Student: I have two sequences to learn from. The target is an SGNH hydrolase-type esterase domain protein from flowering plants.
Target: MVGPGRPQIVLFGSSIVQYSFSDGGWGATLANIYSRTADVILRGYAGWNSRSALRVLNQVFPKDAVIQPSLVIVYFGGNDSVPPHPSGQGPHVPLSEFTENMRKIGEHLLSLSDKTRVIFLTPPPMNERQIQLVFGDAMKGRSNELCRPYAEALLSLCREINVKGIDLWSAIQQQDDWLNTCFTDGIHFTAKASEIVVKEILKVLREADWKPSLHRKSLPVEFPFDSGLPNSPRHSDLELSRNKKLEPRL
The binder is a nanobody, numbered sequentially along its chain.
Starting nanobody: QVQLQESGGGLVQAGGSLRLSCAASGSLSNVLMMGWYRQAPGKEREFVAGIFYGGMISYADSVKGRFTISRDNAKNTVYLQMNSLKPEDTAVYYCAVRKFRVTSTSGGPTGGIDYWGQGTQVTVSS

Computed backbone of the complex, before any changes:
């Protein structure tokens, strides 16, 4: 762990999380926004569903870690919503099991510390035609119709367990021409869709009444701007100043 | 940069088998798919089989049940086991990689492929 310590923001999820640090991706954009105020940590695992996530939850988020995250942003559900394959293979998780898995994940994350906050992202919509063109049978059966109940159940769960939920299924579909502008392959996000994800996350962070706040304007920088200039204060003065708030820019 | 090197092509009689290999090197972060396309003379390049992120697999209808794709992650190598070969399987077989990116995919069946191998000839005699 490098120092000085900063709040940790962990991105935990499947491929949409794993690829969020690509150019123009929402995870990379968050890391830039929280420059000098928080550490954004990527824990994305392409292809995973809620069942996979639950099996390793204690390894990714051990309750006895010396430092616990300040925020975990979680995404699973798109893979879960794929219909069952006749062979019994594939990523499908029934809706009731998905909901219970996400409850267990949320409860575990909330138990990590009194200051750990959680945001769930719903499964986003998709471009089914583009999926067929790019992925063929590998992604056959994915649909907005099948995905919508998972998004709805997750939002209901968020209200029940007092976790912040972001309805990406609805938010992306509200964008003009979203089918043609929001996906690179029918599933994964363009920079346009990533901007929507960032906007929704920043809205939650701005509006949450959390103590301490994780709003970008509320977090201190660890060193003043002029620390590296020839006339900068001595090291002891820098340590005293690192707890003062300094507004990050967007 | 990704480099793709195919091997395993050749001449085989109808009903026979071949195994193609594609070794990948270079920058392999953010790979969404590794797979195989083929191009018969006078035809457009067409999808054959692919391993997509998370291990999900797709086959073209014309090869289902006859072809099997697999991957050795330690060697960054994808294999295509081709059984019960038919004369219509005769083509140049290309290894292909699609990477994640934030721009929209171009149209067409080969749109969105970022890297191609040099191709290996498969010829099935009747």
């Amino acid at each position: 762990m490098v120092g000085p310590g900063r709040p940790q923001i962990v991105l935990f999820g499947s491929s949409i999380v794993q690829y969020s640090f690509s150019d123009g991706g929402w995870g990379a954009t968050l890391a830039n926004i929280y420059s000098r105020t928080a550490d954004v940590i990527l824990r994305g695992y392409a292809g995973w569903n809620s069942r996979s996530a639950l099996r390793v939850l204690n390894q990714v988020f051990p309750k006895d870690a010396v430092i616990q995250p300040s925020l975990v942003i979680v995404y699973f559900g798109g893979n879960d919503s794929v219909p069952p394959h006749p062979s019994g293979q594939g990523p499908h998780v029934p809706l009731s099991e998905f909901t219970e898995n996400m409850r267990k994940i949320g409860e575990h994350l909330l138990s990590l510390s009194d200051k750990t906050r959680v945001i769930f992202l719903t499964p986003p919509p998709m471009n089914e035609r583009q999926i067929q063109l790019v992925f063929g049978d590998a992604m056959k059966g994915r649909s907005n119709e099948l995905c919508r109940p998972y998004a709805e159940a997750l939002l209901s769960l968020c209200r029940e367990i007092n976790v912040k939920g972001i309805d990406l299924w609805s938010a992306i579909q509200q964008q003009d021409d979203w089918l043609n502008t929001c996906f690179t392959d029918g599933i994964h996000f363009t920079a346009k869709a990533s901007e929507i994800v960032v906007k929704e996350i920043l809205k939650v962070l701005r509006e949450a009444d959390w103590k301490p706040s994780l709003h970008r304007k509320s977090l201190p920088v660890e060193f003043p701007f002029d620390s590296g200039l020839p006339n900068s204060p001595r090291h002891s003065d820098l340590e005293l100043s690192r707890n003062k708030k300094l507004e990050p820019r967007l | 940069q990704v480099q793709l090197q195919e091997s395993g092509g050749g001449l085989v009689q109808a009903g026979g088998s071949l195994r193609l290999s594609c070794a990948a090197s270079g920058s392999l972060s953010n790979v969404l798919m590794m797979g195989w396309y083929r191009q018969a003379p006078g035809k457009e390049r067409e999808f054959v089989a692919g391993i997509f992120y998370g291990g999900m697999i797709s086959y073209a209808d014309s090869v289902k049940g006859r072809f099997t794709i697999s991957r050795d992650n330690a060697k960054n190598t994808v294999y295509l086991q081709m059984n019960s070969l038919k004369p219509e399987d005769t083509a140049v077989y290309y290894c292909a990689v699609r990477k994640f990116r934030v721009t929209s995919t171009s149209g067409g069946p080969t749109g969105g492929i970022d890297y191609w191998g040099q191709g290996t000839q498969v010829t099935v005699s009747s």
Where does the nanobody sit?

Tutor: On a patch built from target helices and loops. CDR2 of the binder lies over target residues F135, A138 and M139, with Y53 also reaching S15, A46 and H188. CDR1 meets Y19 and S22. CDR3 runs along S22 to G24 and F183 to A191. The patch is largely greasy, but target D137 adds a negative charge, which binder K64 pairs with. Keep in mind that the structures and the outcomes alike are computed; no binding has been measured.

Student: Trial 1 makes Y53V+Y59F, both in CDR2. What happens?

Tutor: Predicted affinity is about unchanged, so the starting design stays the baseline. Y53 packs on S15, A46, F135, M139 and H188; V53 keeps only A46 and adds G47. Y59 merely grazes D137, and F59 has no steady contact. The pose shifts: K64 loses its salt bridge with D137, while F47 gains A138 and F52 gains M139. Perhaps the new greasy contacts offset the lost ones.

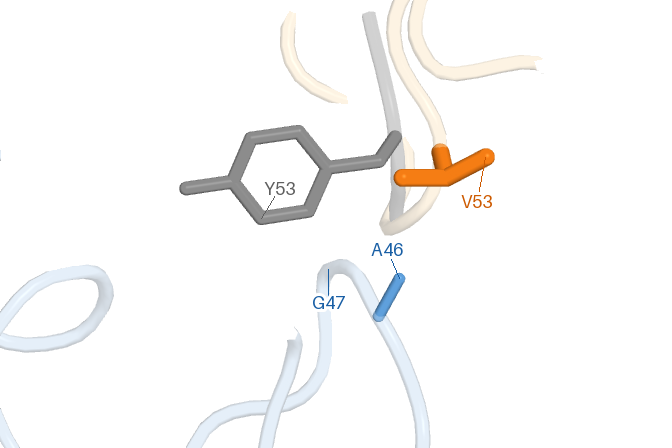
Y53V beside target residues A46 and G47, with the old side chain gray, the new one orange and the target blue. In every panel, a dashed line is a polar contact in that particular model; some don't hold up in repeat predictions, and the text doesn't count them.

Student: Trial 2 is S58D in CDR2 plus S104Y in CDR3. How does the pair fare?

Tutor: It scores below the baseline, which stands. S58 hydrogen-bonds through its side chain to the backbone of A138 and packs there; S104 only grazes N180, F183 and T190. The variant's predicted placement is too uncertain to read new contacts. A likely problem is that D58 brings negative charge close to D137, though S104Y may share the blame.

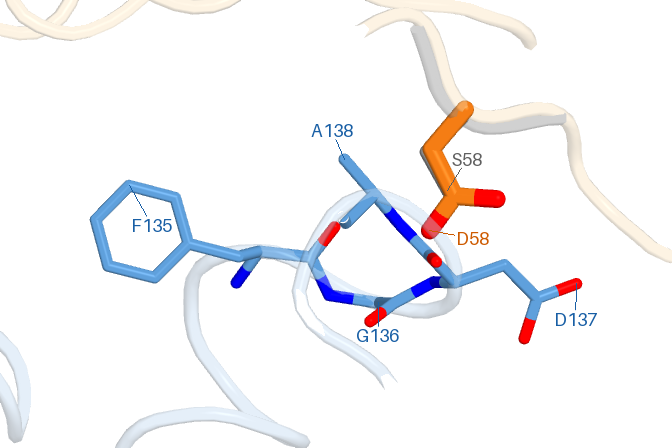
S58D near target residues F135, G136, D137 and A138.

Student: Trial 3 combines Y53W in CDR2 with R101S in CDR3. Better or worse?

Tutor: Predicted binding is far stronger, and this becomes the baseline. W53 still packs on A46, F135, M139 and H188, trading S15 for I187. F52 gains M139, while K64 loses D137 and V102 loses D23. Residue 101 makes only light contact either way. A broad aromatic ring suits this greasy patch, but the trial can't say which edit brings the gain.

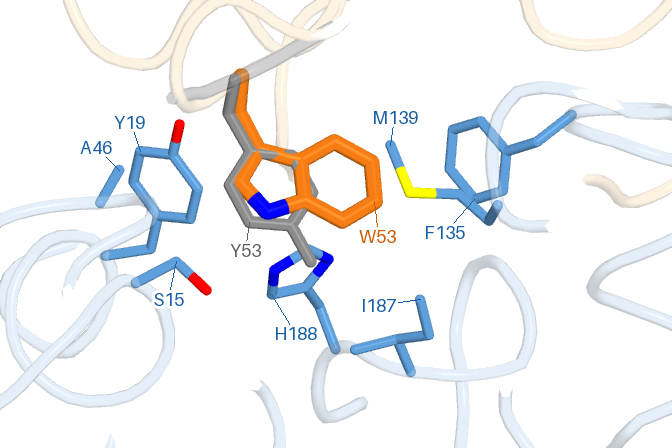
Y53W among target residues S15, Y19, A46, F135, M139, I187 and H188.

Student: Trial 4 stays in CDR2 with G54H+S58V. What is predicted?

Tutor: A large drop in affinity, so the baseline holds. G54 lightly touches A46 and G47, and S58 packs on A138. No reliable pose emerges for the variant, so its contacts are unknown. Histidine is much bulkier than glycine and may crowd that spot; the share due to S58V is unclear.

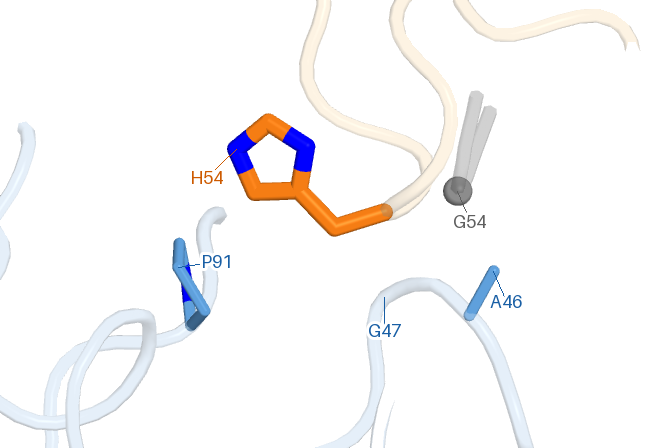
G54H near target residues A46, G47 and P91.

Student: Trial 5 pairs S58P in CDR2 with V102G in CDR3. And the result?

Tutor: This is computed to be strongly unfavorable, and the baseline is kept. V102 packs on G24, T190 and A191, and its backbone pairs with that of A191. The variant's pose can't be trusted. Glycine has no side chain to replace valine's packing, which may contribute, as may the proline at 58.

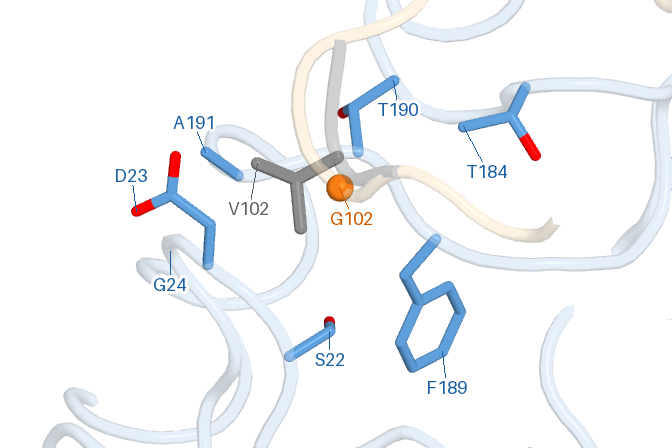
V102G near target residues S22, D23, G24, T184, F189, T190 and A191.

Student: Trial 6 puts in two glycines, V31G in CDR1 and S101G in CDR3. Does the interface tolerate them?

Tutor: Apparently not: predicted binding is far weaker, and the baseline remains. V31 hydrogen-bonds to Y19 through its backbone, while S101 only brushes T184. Again the predicted pose is unreliable. Glycine makes a chain more flexible, so the loops may hold their shape less well, but the contacts don't show which edit matters.

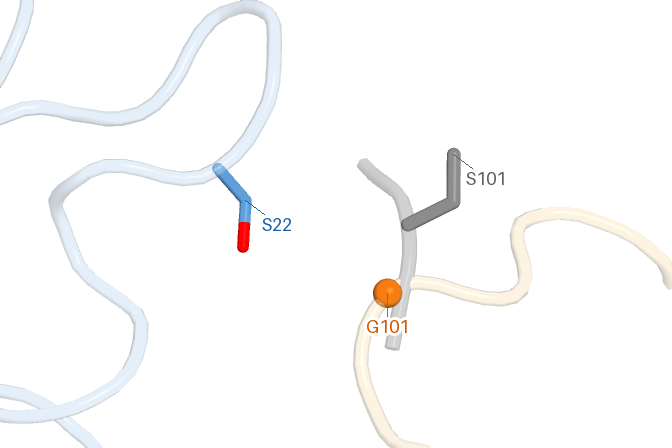
S101G near target residue S22.

Student: Trial 7 changes CDR3 twice, V102P+S104G. What does that do?

Tutor: It is expected to reduce affinity, so nothing carries forward. P102 loses the packing on G24, T190 and A191 and the backbone pairing with A191, leaving light touches on D23, T184 and T190. G104 only grazes T184, where S104 packs. N30 gains Y19 and M56 gains P91, but F100 loses F189. Losing V102's anchorage is a plausible cause, not an isolated one.

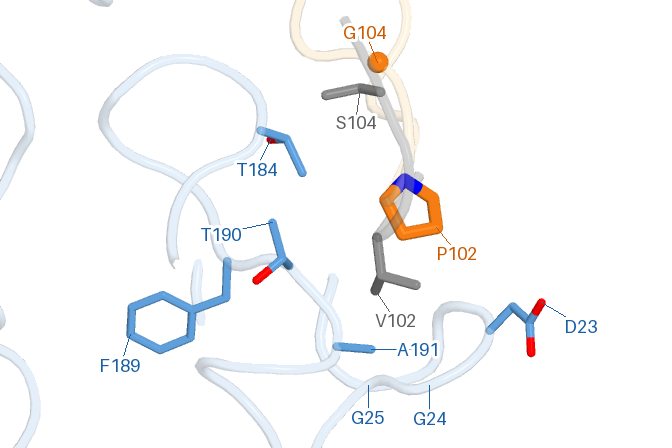
V102P and S104G near target residues D23, G24, G25, T184, F189, T190 and A191.

Student: Trial 8 tries N30G in CDR1 with S101D in CDR3. Where does it land?

Tutor: Far below the baseline, which doesn't move. N30 hydrogen-bonds to S22; G30, with no side chain to do so, has no steady contact. Residue 101 grazes T184 before and after. The lost polar contact probably hurts, though a new negative charge at 101 could too.

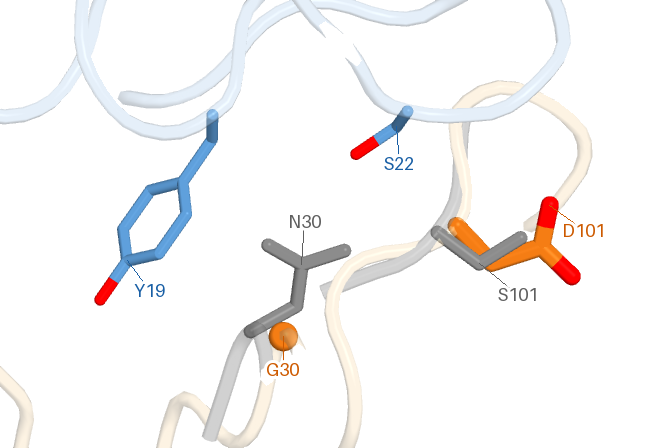
N30G and S101D near target residues Y19 and S22.

Student: Trial 9 makes F100Y+S104K, both in CDR3. How does it compare?

Tutor: Predicted affinity increases, and the pair joins the baseline. Y100 keeps F100's packing on Y19, S22, H188 and F189, and its side chain adds a hydrogen bond to the backbone of F189. K104 touches T184 more lightly than S104 did. Tyrosine offers an aromatic ring plus a polar group, which may help; K104's part is unknown.

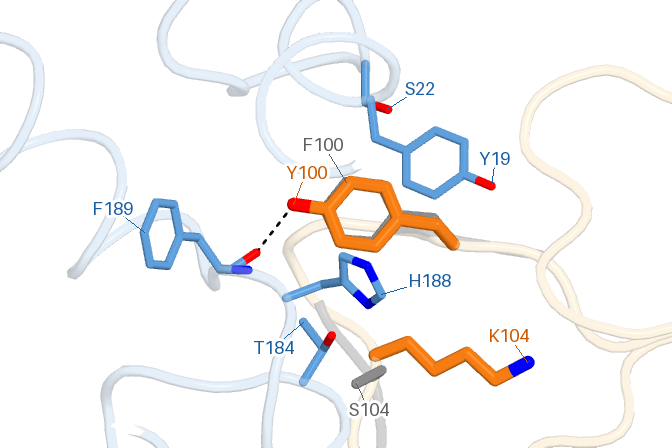
F100Y and S104K near target residues Y19, S22, T184, H188 and F189.

Student: Trial 10 returns position 53 to tyrosine, W53Y, and adds G107A in CDR3. What now?

Tutor: It scores above the baseline and replaces it. Y53 regains S15 and gives up I187, keeping A46, F135, M139 and H188; F52 loses M139. Residue 107 has no steady contact either way. These contacts don't really explain the gain, nor why tyrosine does well here after tryptophan did well earlier. Both are aromatic, and their partner edits differ.

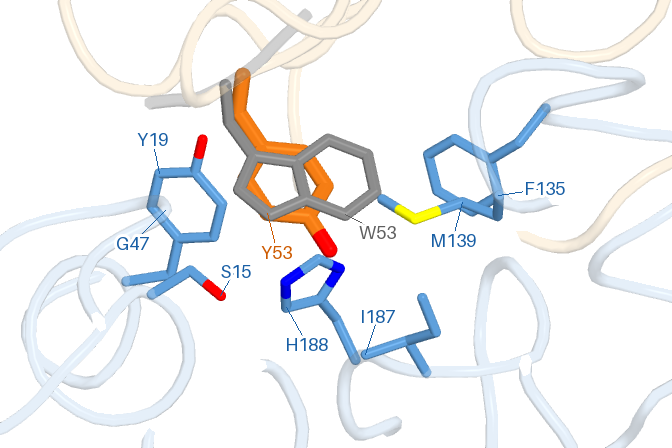
W53Y among target residues S15, Y19, G47, F135, M139, I187 and H188.

Student: Trial 11 places two acids in CDR3, R98E+S101D. Is that accepted?

Tutor: No, predicted binding is much weaker, and the baseline stays. R98 packs on V134 and hydrogen-bonds through its side chain to the backbone of T184; S101 grazes T184. The new pose is too doubtful to interpret. Target D185 lies nearby, so added negative charge may be repelled, but the two acids can't be separated.

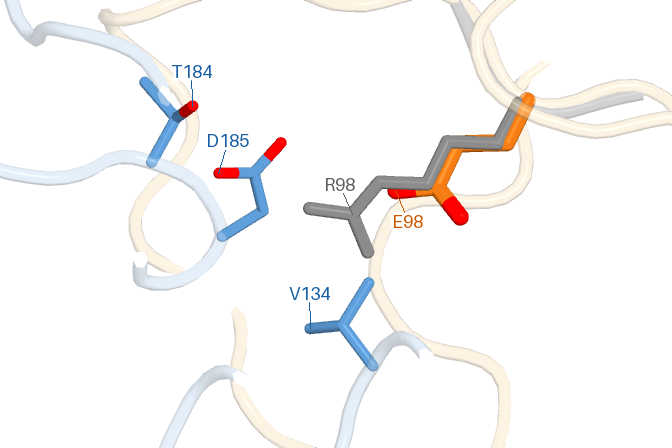
R98E near target residues V134, T184 and D185.

Student: Trial 12 is Y100F+S101R, again in CDR3. Which way does it go?

Tutor: Neither: it's level with the baseline, which is retained. F100 keeps the packing on Y19, S22, T184 and H188 but loses F189, both the packing and the hydrogen bond. R101 grazes T184 just as S101 did. The ring may matter more than tyrosine's hydroxyl, unless R101 makes up for a loss.

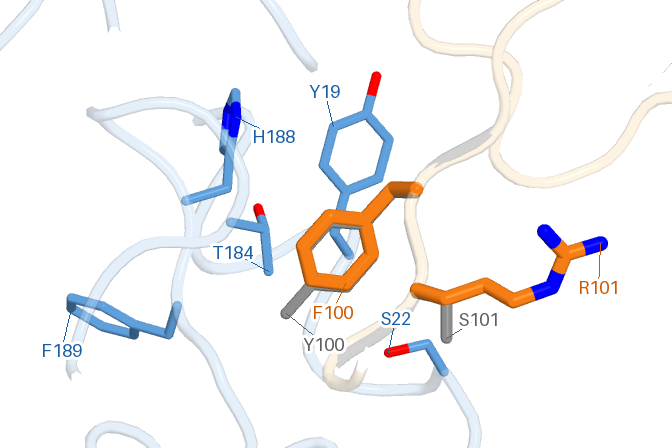
Y100F and S101R near target residues Y19, S22, T184, H188 and F189.

Student: Trial 13 combines M56I in CDR2 with Y100L in CDR3. Can leucine stand in at 100?

Tutor: The pair is predicted to be far worse, so the baseline holds. L100 packs only on Y19 and H188, losing S22, T184 and F189. V31's bond to Y19 and R98's to T184 also vanish. I56 still packs on M139 and adds A138. Leucine is greasy but lacks an aromatic ring, which probably counts against it.

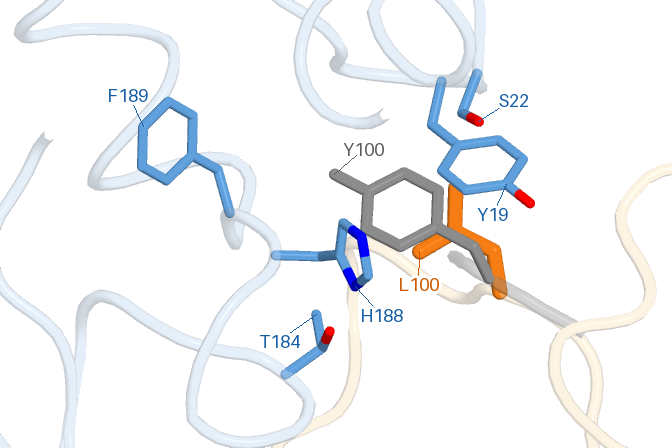
Y100L near target residues Y19, S22, T184, H188 and F189.

Student: Trial 14 makes R98H+Y100S in CDR3. What does the prediction say?

Tutor: Affinity falls steeply, and the edits are dropped. H98 packs on F135 and D185 and hydrogen-bonds to D185. S100 hydrogen-bonds to S22 but packs only on Y19. The pose shifts, and Y53 loses S15 and A46. New polar contacts evidently don't compensate; small serine can't supply the aromatic packing lost at 100.

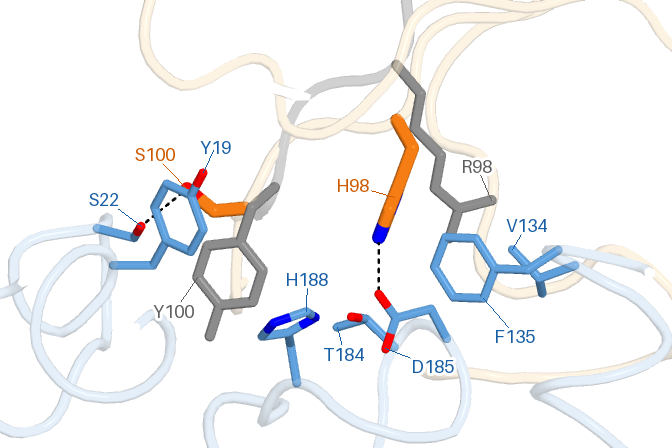
R98H and Y100S near target residues Y19, S22, V134, F135, T184, D185 and H188.

Student: Trial 15 makes Y59F in CDR2 and S106I in CDR3. How do they do?

Tutor: The pair is computed to be favorable, and it becomes the baseline. I106 keeps the backbone pairing with T184, adds a backbone hydrogen bond to Q130 and packs on V134. R98 loses its contacts with V134 and T184. Residue 59 grazes D137 either way. Greasy ileucine suits V134, a likely but unproven source of the gain.

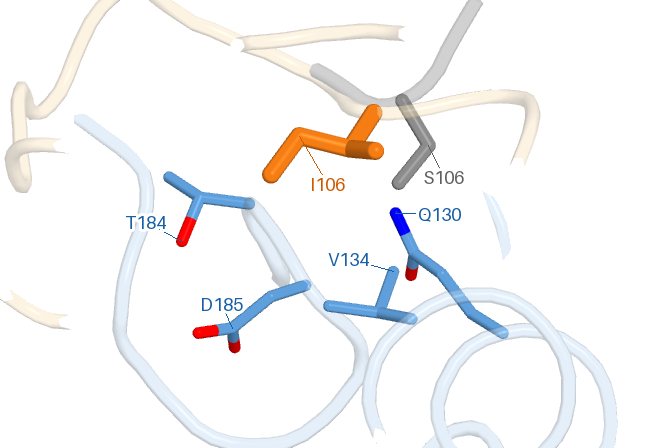
S106I near target residues Q130, V134, T184 and D185.

Student: So which design finishes best?

Tutor: That last one, predicted to bind far more strongly than the start. It carries Y59F, F100Y, R101S, S104K, S106I and G107A, with Y53 back in place.
Final design: QVQLQESGGGLVQAGGSLRLSCAASGSLSNVLMMGWYRQAPGKEREFVAGIFYGGMISFADSVKGRFTISRDNAKNTVYLQMNSLKPEDTAVYYCAVRKYSVTKTIAGPTGGIDYWGQGTQVTVSS

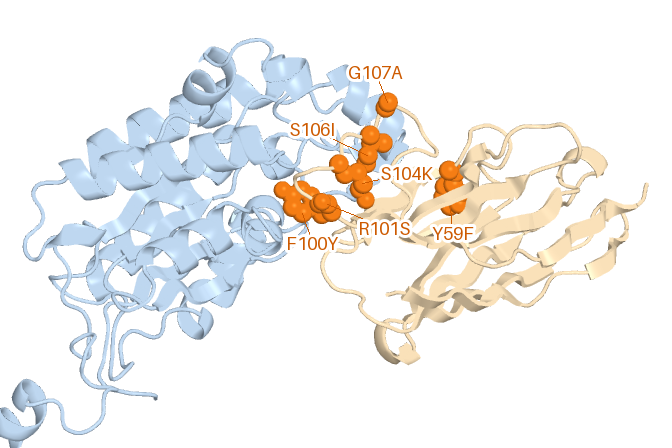
The whole final complex, target pale blue and binder pale orange, with side chains that differ from the start as orange spheres.

Student: What does this target want from a binder?

Tutor: The predictions favor an aromatic residue at 100, tyrosine or phenylalanine, against Y19, S22 and H188; both trials without one fall far behind, though each had a partner edit. At 53, tyrosine and tryptophan both appear in winning pairs, while valine merely held level. Keep V102, which packs on G24, T190 and A191 and pairs with A191's backbone, and N30, which bonds to S22. Small, polar S58 is the safe choice by A138: aspartate, valine and proline there all came with losses. A greasy side chain at 106 looks useful against V134.

Avoid bulk at 54 and added negative charge near D137 or D185; K64's positive charge suits D137 better. Be wary of glycine at 30, 31 and 102. Since every trial paired two edits, these are leanings, and single changes would test them best.